The surface this nanobody covers spans a few strands, an acidic loop, and a helix with the loop leading into it, mixing hydrophobic side chains with exposed backbone and charged groups. It belongs to a reverse transcriptase-like protein from an Actinomycetes bacterium. Every structure and outcome here is a computed prediction, and none has been checked by experiment.

Target sequence: MEVDLCRLLRQAPARPDRQPVVVVVRLFTDGGARGNPGPAAYAYVLEREDGEVLASEGRAIGVATNNVAEYSGLVEGLRKAIELGLTHVELVSDSELMVKQMRGEYRVKNEGLKELFLEASRLARTVGTVEYRHVRREQNKLADQLVNDALDAAE

Starting nanobody: QVQLQESGGGLVQAGGSLRLSCAASGTTISNYAMGWYRQAPGKQREWVAGILTDGNTSYADFVKGRFTISRDNAKNTVFLQMNSLKPEDTAVYYCNRFRAMNFEPLDPWGKGTQVTVSS

Co-folded model of the target and the binder:
Amino acid sequence: MEVDLCRLLRQAPARPDRQPVVVVVRLFTDGGARGNPGPAAYAYVLEREDGEVLASEGRAIGVATNNVAEYSGLVEGLRKAIELGLTHVELVSDSELMVKQMRGEYRVKNEGLKELFLEASRLARTVGTVEYRHVRREQNKLADQLVNDALDAAE
Amino acid sequence: QVQLQESGGGLVQAGGSLRLSCAASGTTISNYAMGWYRQAPGKQREWVAGILTDGNTSYADFVKGRFTISRDNAKNTVFLQMNSLKPEDTAVYYCNRFRAMNFEPLDPWGKGTQVTVSS
């Protein structure tokens, strides 16, 4: 019943031309502080696979740690993804710690980060499908520039 | 069909200026990060300058203070103002859309415009 049923269902009145390929949108995030803690900012960029930028933001957040800034970018990026109605997002970050924590590979022990981690997890479930990929800093250049621009603008 | 057409190159003496233009069709440049690249004979193509969707600009170290990227979204056109030109700036110059992640250029390329700086 497995393979033959699948072939029979393909002959049903379903409209395959109305089932487009799921377009994966990449969510690039970054965060940093000048000092740890120090003046901090986050950024996110939502980019389609063809390079179109759907949304981006860099924002100063006052004095925070590097890890708080990183999670802030993730939280705000996921909120924007939900606002845009995206349901499948690949998160790209140069924070190996955050990526492993969001994959469930590392525990979040810090109480200040735990609240951000729980909010990011809730937002990711609201999106639907969120995949997490760690990249080197050279592969996250626009998000990094937006963080630096936000810090420079705040002094 | 995305098409990019660069213009404004030419022969100029060291210390001179040129303004390059890049007209785009088949794409809306305001939705993309746009950049200029150059390639000298026998060398690899190198990124020169970029302008992001929020209007922020970025420059390779070897052109900082001398070159200015800008764009006119209504005309779907990108510009590169090149001042204080040096013989080392001699190359074919291309505009392109680039990926936010790593400044990787997207297909297609235009034909480019030759800039020749004499000493």

Numbering is sequential along each chain and follows no antibody scheme. Each variant is built on, and compared with, the best design so far, called the parent.

## Variant 1

How should F103H rank against the parent in binding the target?

Prediction: Below it. The binder's Phe103, in CDR3, rests against target Lys141. With histidine, no reliable binding arrangement emerges, perhaps because a smaller, polar ring suits the lysine's hydrocarbon stem less well.

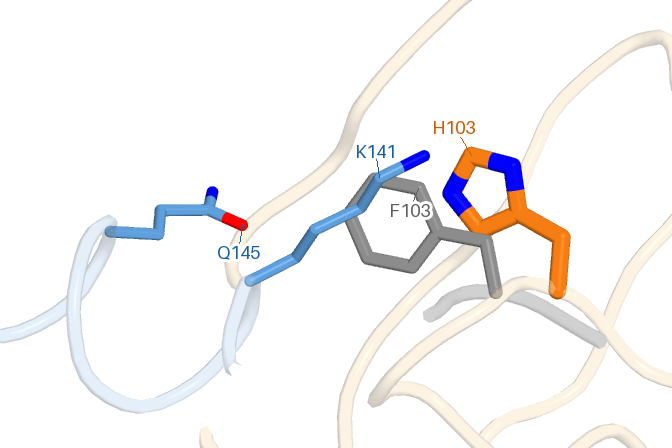
F103H beside target Lys141 and Gln145, with the old side chain gray, the new one orange and target residues blue. The close-ups each come from a single predicted structure, whose polar contacts are dashed; the discussion ignores those that don't recur across predictions.

## Variant 2

Does D54E strengthen or weaken the complex?

Prediction: It weakens it. Asp54 in CDR2 has no steady contact with the target, yet lengthening it by one carbon leaves the binder's placement uncertain. The contacts do not explain why.

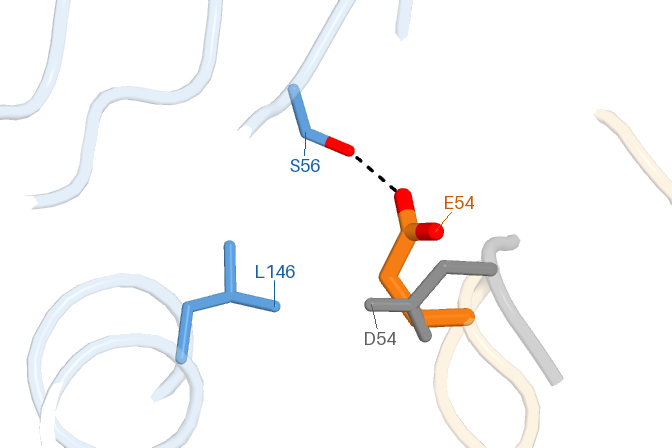
D54E near target Ser56 and Leu146.

## Variant 3

Does R99P+F103L bind the target less well than the parent?

Prediction: Yes, far less well. In CDR3, Arg99 hydrogen-bonds to the backbone of target Glu49, despite lying near the like charge of target Arg26. Proline cannot donate that bond and constrains the loop, while leucine replaces the ring against target Lys141. The variant has no dependable modelled position, and either substitution could be responsible.

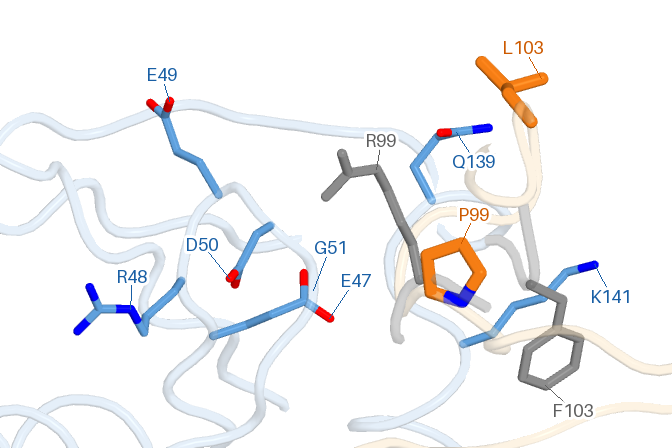
R99P+F103L laid onto the parent's pose, with target Glu47 to Gly51, Gln139 and Lys141.

## Variant 4

The budget covers only variants expected to improve binding. Does L106S qualify?

Prediction: It doesn't; binding goes down. Leu106 in CDR3 only grazes target Asp50 and Gly51, but with serine the binder cannot be placed reliably. Some bulk beside this loop may be useful.

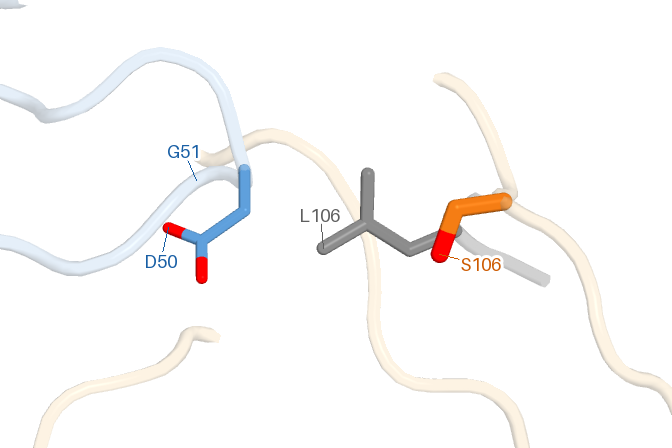
L106S beside target Asp50 and Gly51.

## Variant 5

Does L106Y raise, lower or preserve binding?

Prediction: It raises it greatly. Where leucine hardly reaches, the binder's Tyr106 lies against target Gly51 and hydrogen-bonds to its backbone. Glycine leaves the main chain exposed, which plausibly suits a flat ring tipped with a hydroxyl. Although binder Arg99 loses its bond to target Glu49, this variant becomes the parent.

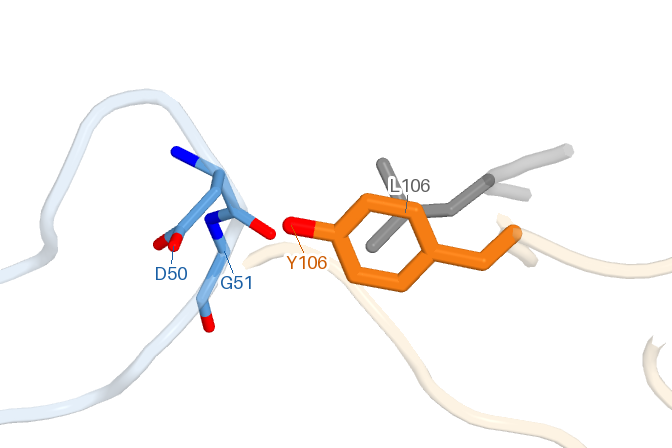
L106Y beside target Asp50 and Gly51.

## Variant 6

Where should N102H+Y106K rank in binding relative to the parent?

Prediction: Far below it. In CDR3, Asn102 skims target Glu138, Gln139 and Lys141, whereas histidine settles against Gln139. Binder Lys106 bonds to the backbone of target Asp50 but gives up both tyrosine contacts with Gly51. That loss is a likely cause, though the substitutions are not separated.

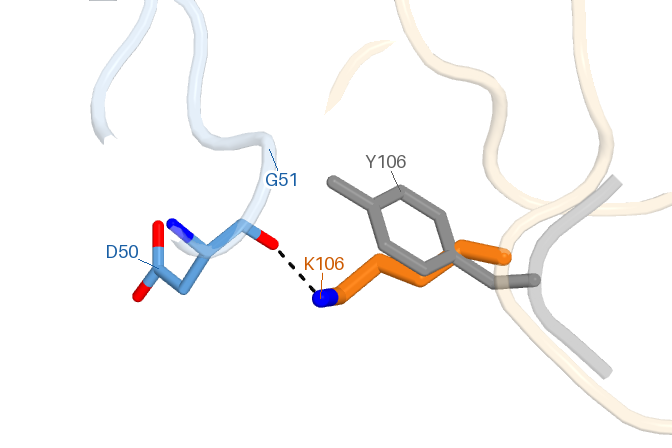
Y106K beside target Asp50 and Gly51.

## Variant 7

Does T53N make the complex stronger or weaker?

Prediction: Neither, so threonine stays. Both residues at this CDR2 position touch target Val53 and hydrogen-bond to its backbone, suggesting that either small polar side chain can do the job.

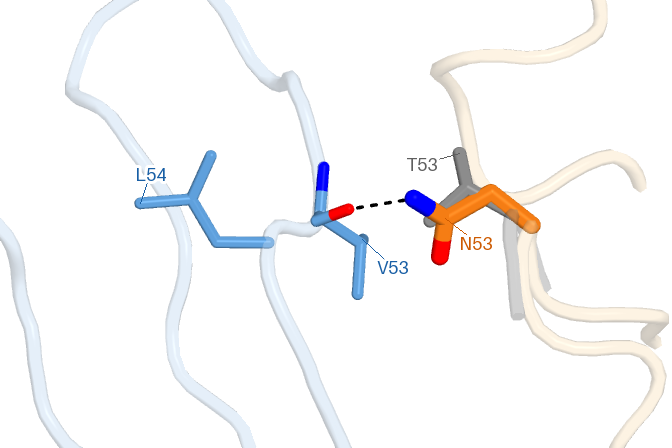
T53N beside target Val53 and Leu54.

## Variant 8

Does Y106I bind less well than the parent?

Prediction: Yes, less well. Isoleucine, with no ring or hydroxyl, merely brushes target Asp50 and Gly51, and the binder shifts. Its Asn31, Arg99 and Asn102 gain contacts with target Glu52, Glu49 and Gln139, respectively, while its Trp47, Thr53 and Asp54 lose contacts with target Gln145, Val53 and Ser56. Hydrophobic bulk alone seems a poor substitute for tyrosine.

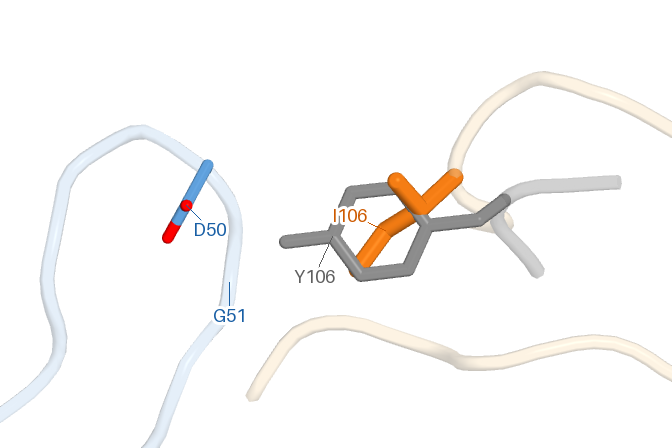
Y106I beside target Asp50 and Gly51.

## Variant 9

If only predicted gains in binding are funded, does N56Y qualify?

Prediction: It qualifies; binding goes up. Asn56 in CDR2 hydrogen-bonds to target Ser56. Tyrosine instead reaches the target's helix, lying against Leu146 and Asp149 and hydrogen-bonding to the latter. Binder Ser58 gains a bond to target Gln145, while binder Asp54 loses one to target Ser56. The helix contacts apparently outweigh those surrendered on the strand, and N56Y is carried forward.

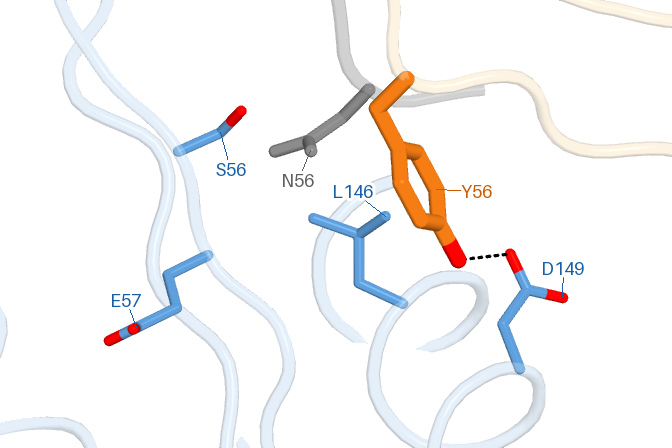
N56Y among target Ser56, Glu57, Leu146 and Asp149.

## Variant 10

Is binding raised, lowered or preserved by Y56F?

Prediction: It is lowered sharply. Phenylalanine still meets target Leu146 but loses both the packing and the hydrogen bond with Asp149. Since only the hydroxyl is removed, its bond to that acidic residue probably supplies much of the tyrosine's value.

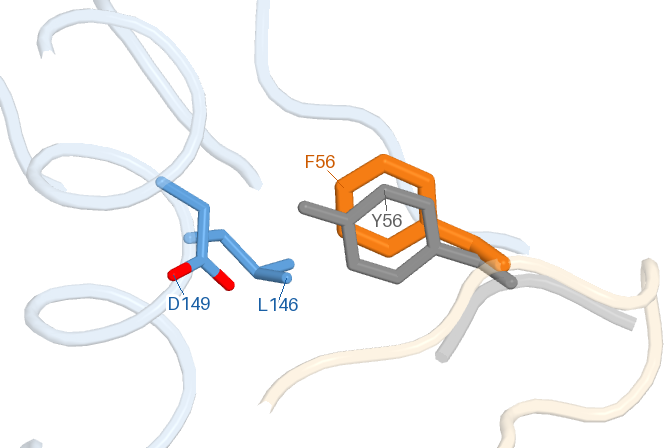
Y56F beside target Leu146 and Asp149.

## Variant 11

How should N31R+S58T rank against the parent in binding?

Prediction: Above it. Arg31 in CDR1 keeps asparagine's contact with target Glu52 and its backbone bond to Val53. Thr58 in CDR2 keeps serine's hydrogen bonds to target Gln145 and Asp149 and adds packing against Gln145. The extra methyl group or the positive charge near an acidic loop could be helping; both substitutions join the parent.

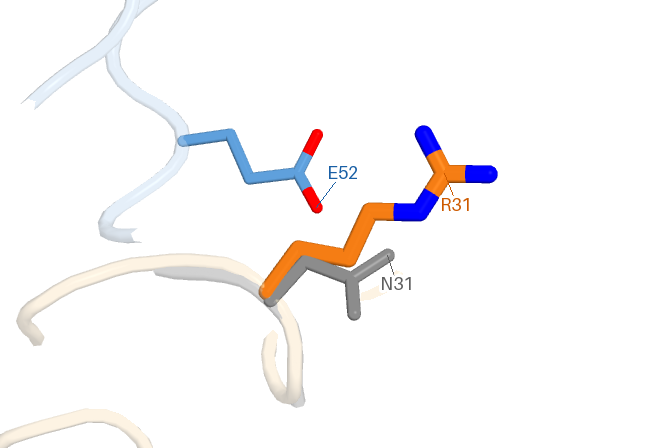
N31R beside target Glu52.

## Variant 12

Does F98Y strengthen or weaken the complex?

Prediction: It weakens it greatly. Either ring at this CDR3 position sits against target Leu142, so the contacts offer no explanation. One possibility is that the hydroxyl is poorly accommodated in hydrophobic surroundings.

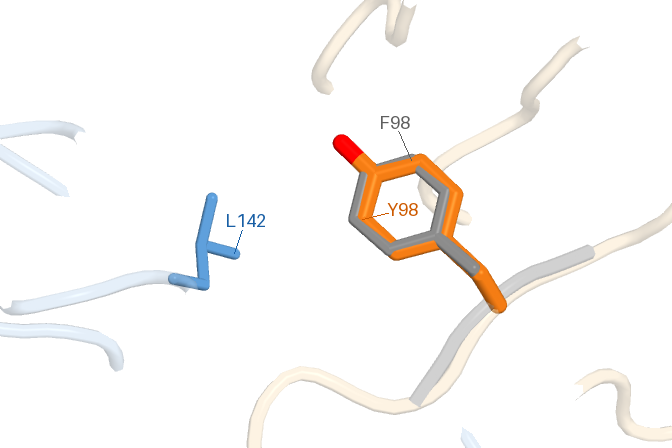
F98Y beside target Leu142.

## Variant 13

Is D54L+N102R a poorer binder than the parent?

Prediction: Yes, much poorer. Binder Leu54, like aspartate, scarcely meets target Ser56, while Arg102 turns a glancing approach into packing against target Gln139. Binder Arg99 and Phe103 gain contacts, but Met101 loses its backbone bonds to target Asn140 and Lys141, and binder Thr58 its bond to target Gln145. Disturbed backbone pairing may be the cost, though neither substitution can be singled out.

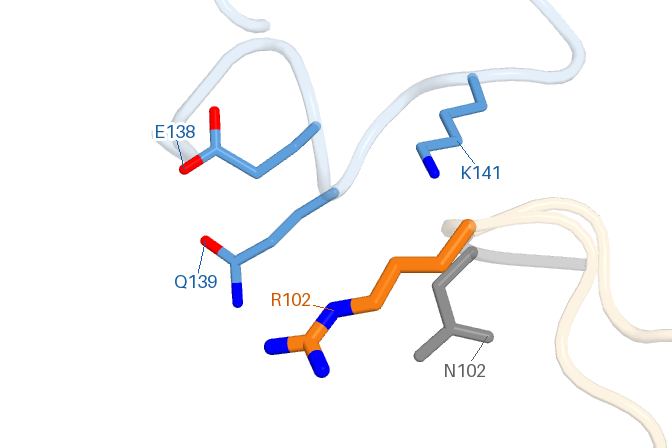
N102R near target Glu138, Gln139 and Lys141.

## Variant 14

With a budget only for expected binding gains, does D54N+M101S make the cut?

Prediction: It does; binding goes up. Binder Asn54 hydrogen-bonds to the backbone of target Ser56, which aspartate only skirts. Ser101 in CDR3 gives up methionine's contact with target Gln139 but still touches Phe28 and pairs with the backbone of Asn140 and Lys141. Binder Asn102 gains a bond to target Gln139. The new hydrogen bonds may explain the gain, and both substitutions are kept, their separate effects unknown.

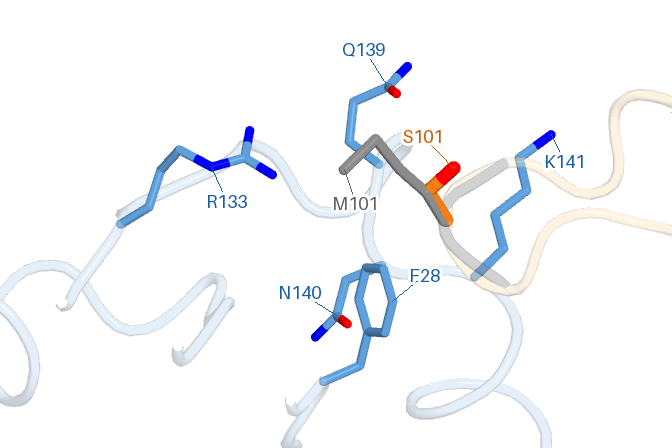
M101S among target Phe28, Arg133 and Gln139 to Lys141.

## Variant 15

Does A100R+Y106D raise, lower or preserve binding?

Prediction: It lowers it greatly, leaving no trustworthy binding arrangement. Ala100 in CDR3 nestles against target Phe28 and Leu142, its backbone bonding to Glu47 and Leu142, so arginine may be too large. Binder Tyr106 by now bonds to target Glu47 while covering Gly51, and aspartate would bring negative charge to an acidic loop. Either change could be responsible.

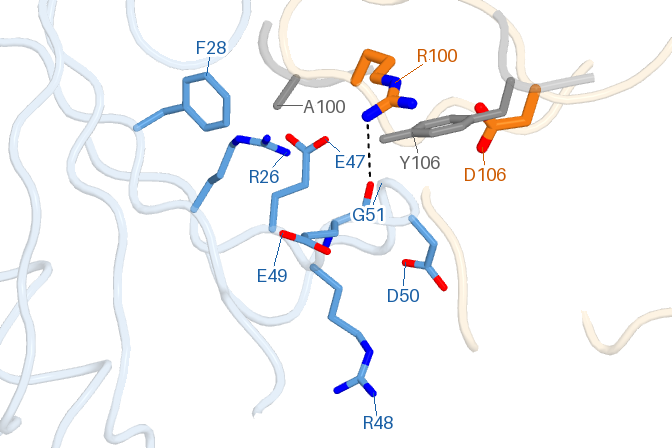
A100R+Y106D near target Arg26, Phe28 and Glu47 to Gly51.

## Variant 16

Where should R31M rank in binding against the parent?

Prediction: Level with it, so arginine stays. In the current parent, Arg31 forms a salt bridge with target Glu52. Methionine loses this but retains the packing against Glu52 and the backbone bond to target Val53, suggesting that the charge adds little.

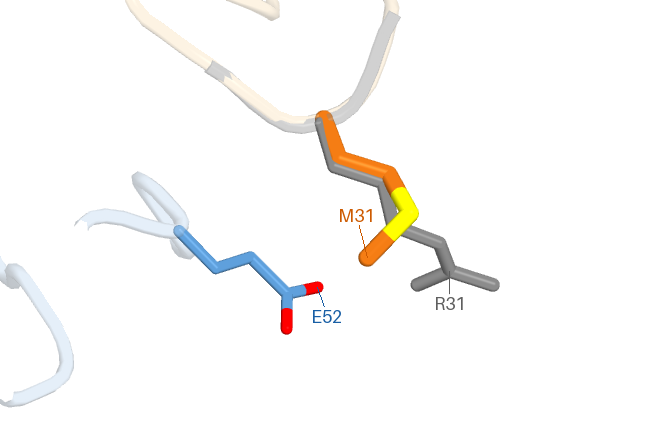
R31M beside target Glu52.

## Variant 17

Is the complex strengthened or weakened by A100W+S101D?

Prediction: It is greatly weakened, and the binder finds no convincing position. Its Ala100 and Ser101 both touch target Phe28 and together pair with the target backbone from Asn140 to Leu142. Tryptophan may crowd this close fit, and aspartate may be costly to bury, but their effects cannot be separated.

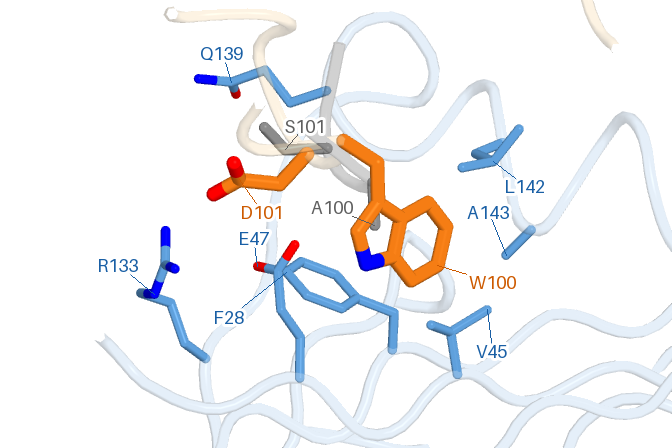
A100W+S101D among target residues including Phe28, Val45, Glu47 and Leu142.

## Variant 18

Does L52Y+Y59H bind less well than the parent?

Prediction: Yes, far less well. In CDR2, Leu52 fits against target Leu142 and Leu146, and the backbone of binder Tyr59 bonds to target Gln145. The variant cannot be placed with confidence. A larger, more polar residue may disrupt the leucine cluster, though histidine could also contribute.

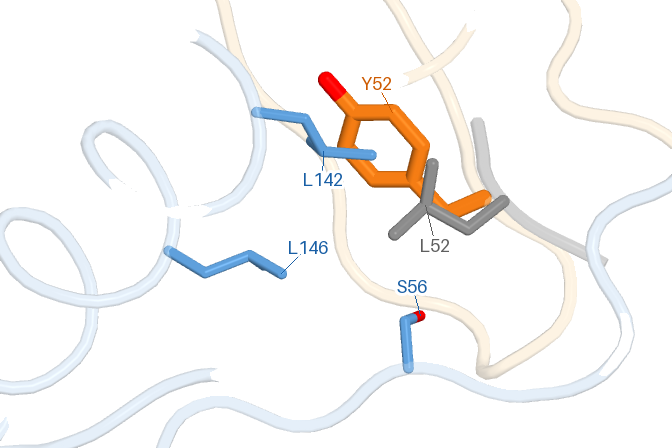
L52Y near target Ser56, Leu142 and Leu146.

## What the predictions favor

The best design is variant 14, carrying N31R+D54N+N56Y+S58T+M101S+L106Y. It is predicted to bind far better than the starting nanobody, with a confidently modelled interface.

Final sequence: QVQLQESGGGLVQAGGSLRLSCAASGTTISRYAMGWYRQAPGKQREWVAGILTNGYTTYADFVKGRFTISRDNAKNTVFLQMNSLKPEDTAVYYCNRFRASNFEPYDPWGKGTQVTVSS

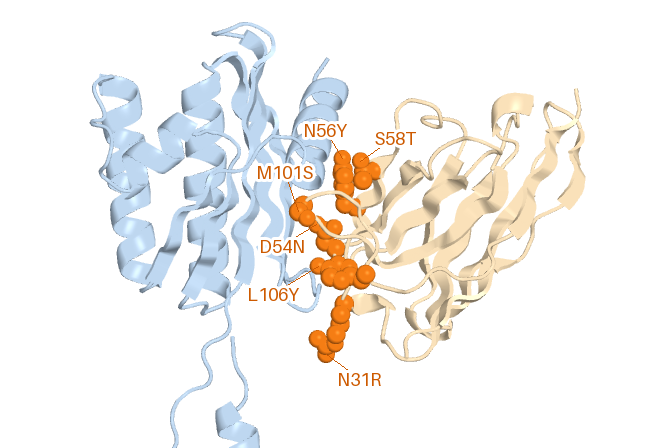
The final complex, with the target pale blue, the binder pale orange and side chains that differ from the start as orange spheres.

The predictions most clearly favor tyrosine at binder positions 106 and 56, one over the target's Gly51 loop and the other against its helix at Leu146 and Asp149. Each combines ring packing with a hydrogen bond.

They also favor small residues at binder positions 100 and 101, where CDR3 pairs with the target backbone, and hydrophobic Leu52, Phe98 and Phe103 on the binder around target Leu142. Compact polar side chains at binder positions 53, 54 and 58 supply hydrogen bonds, while position 31 accepts arginine or methionine. From the framework, Trp47 meets target Gln145, and Lys64 forms salt bridges with target Asp149 and Asp152, though neither framework residue is varied.

The predictions argue against replacing either key tyrosine, making the rings at binder positions 98 and 103 more polar, or placing glutamate at 54. Bulk at 52, 100 or 102 and proline at 99 also look unfavorable, although that evidence comes only from paired substitutions.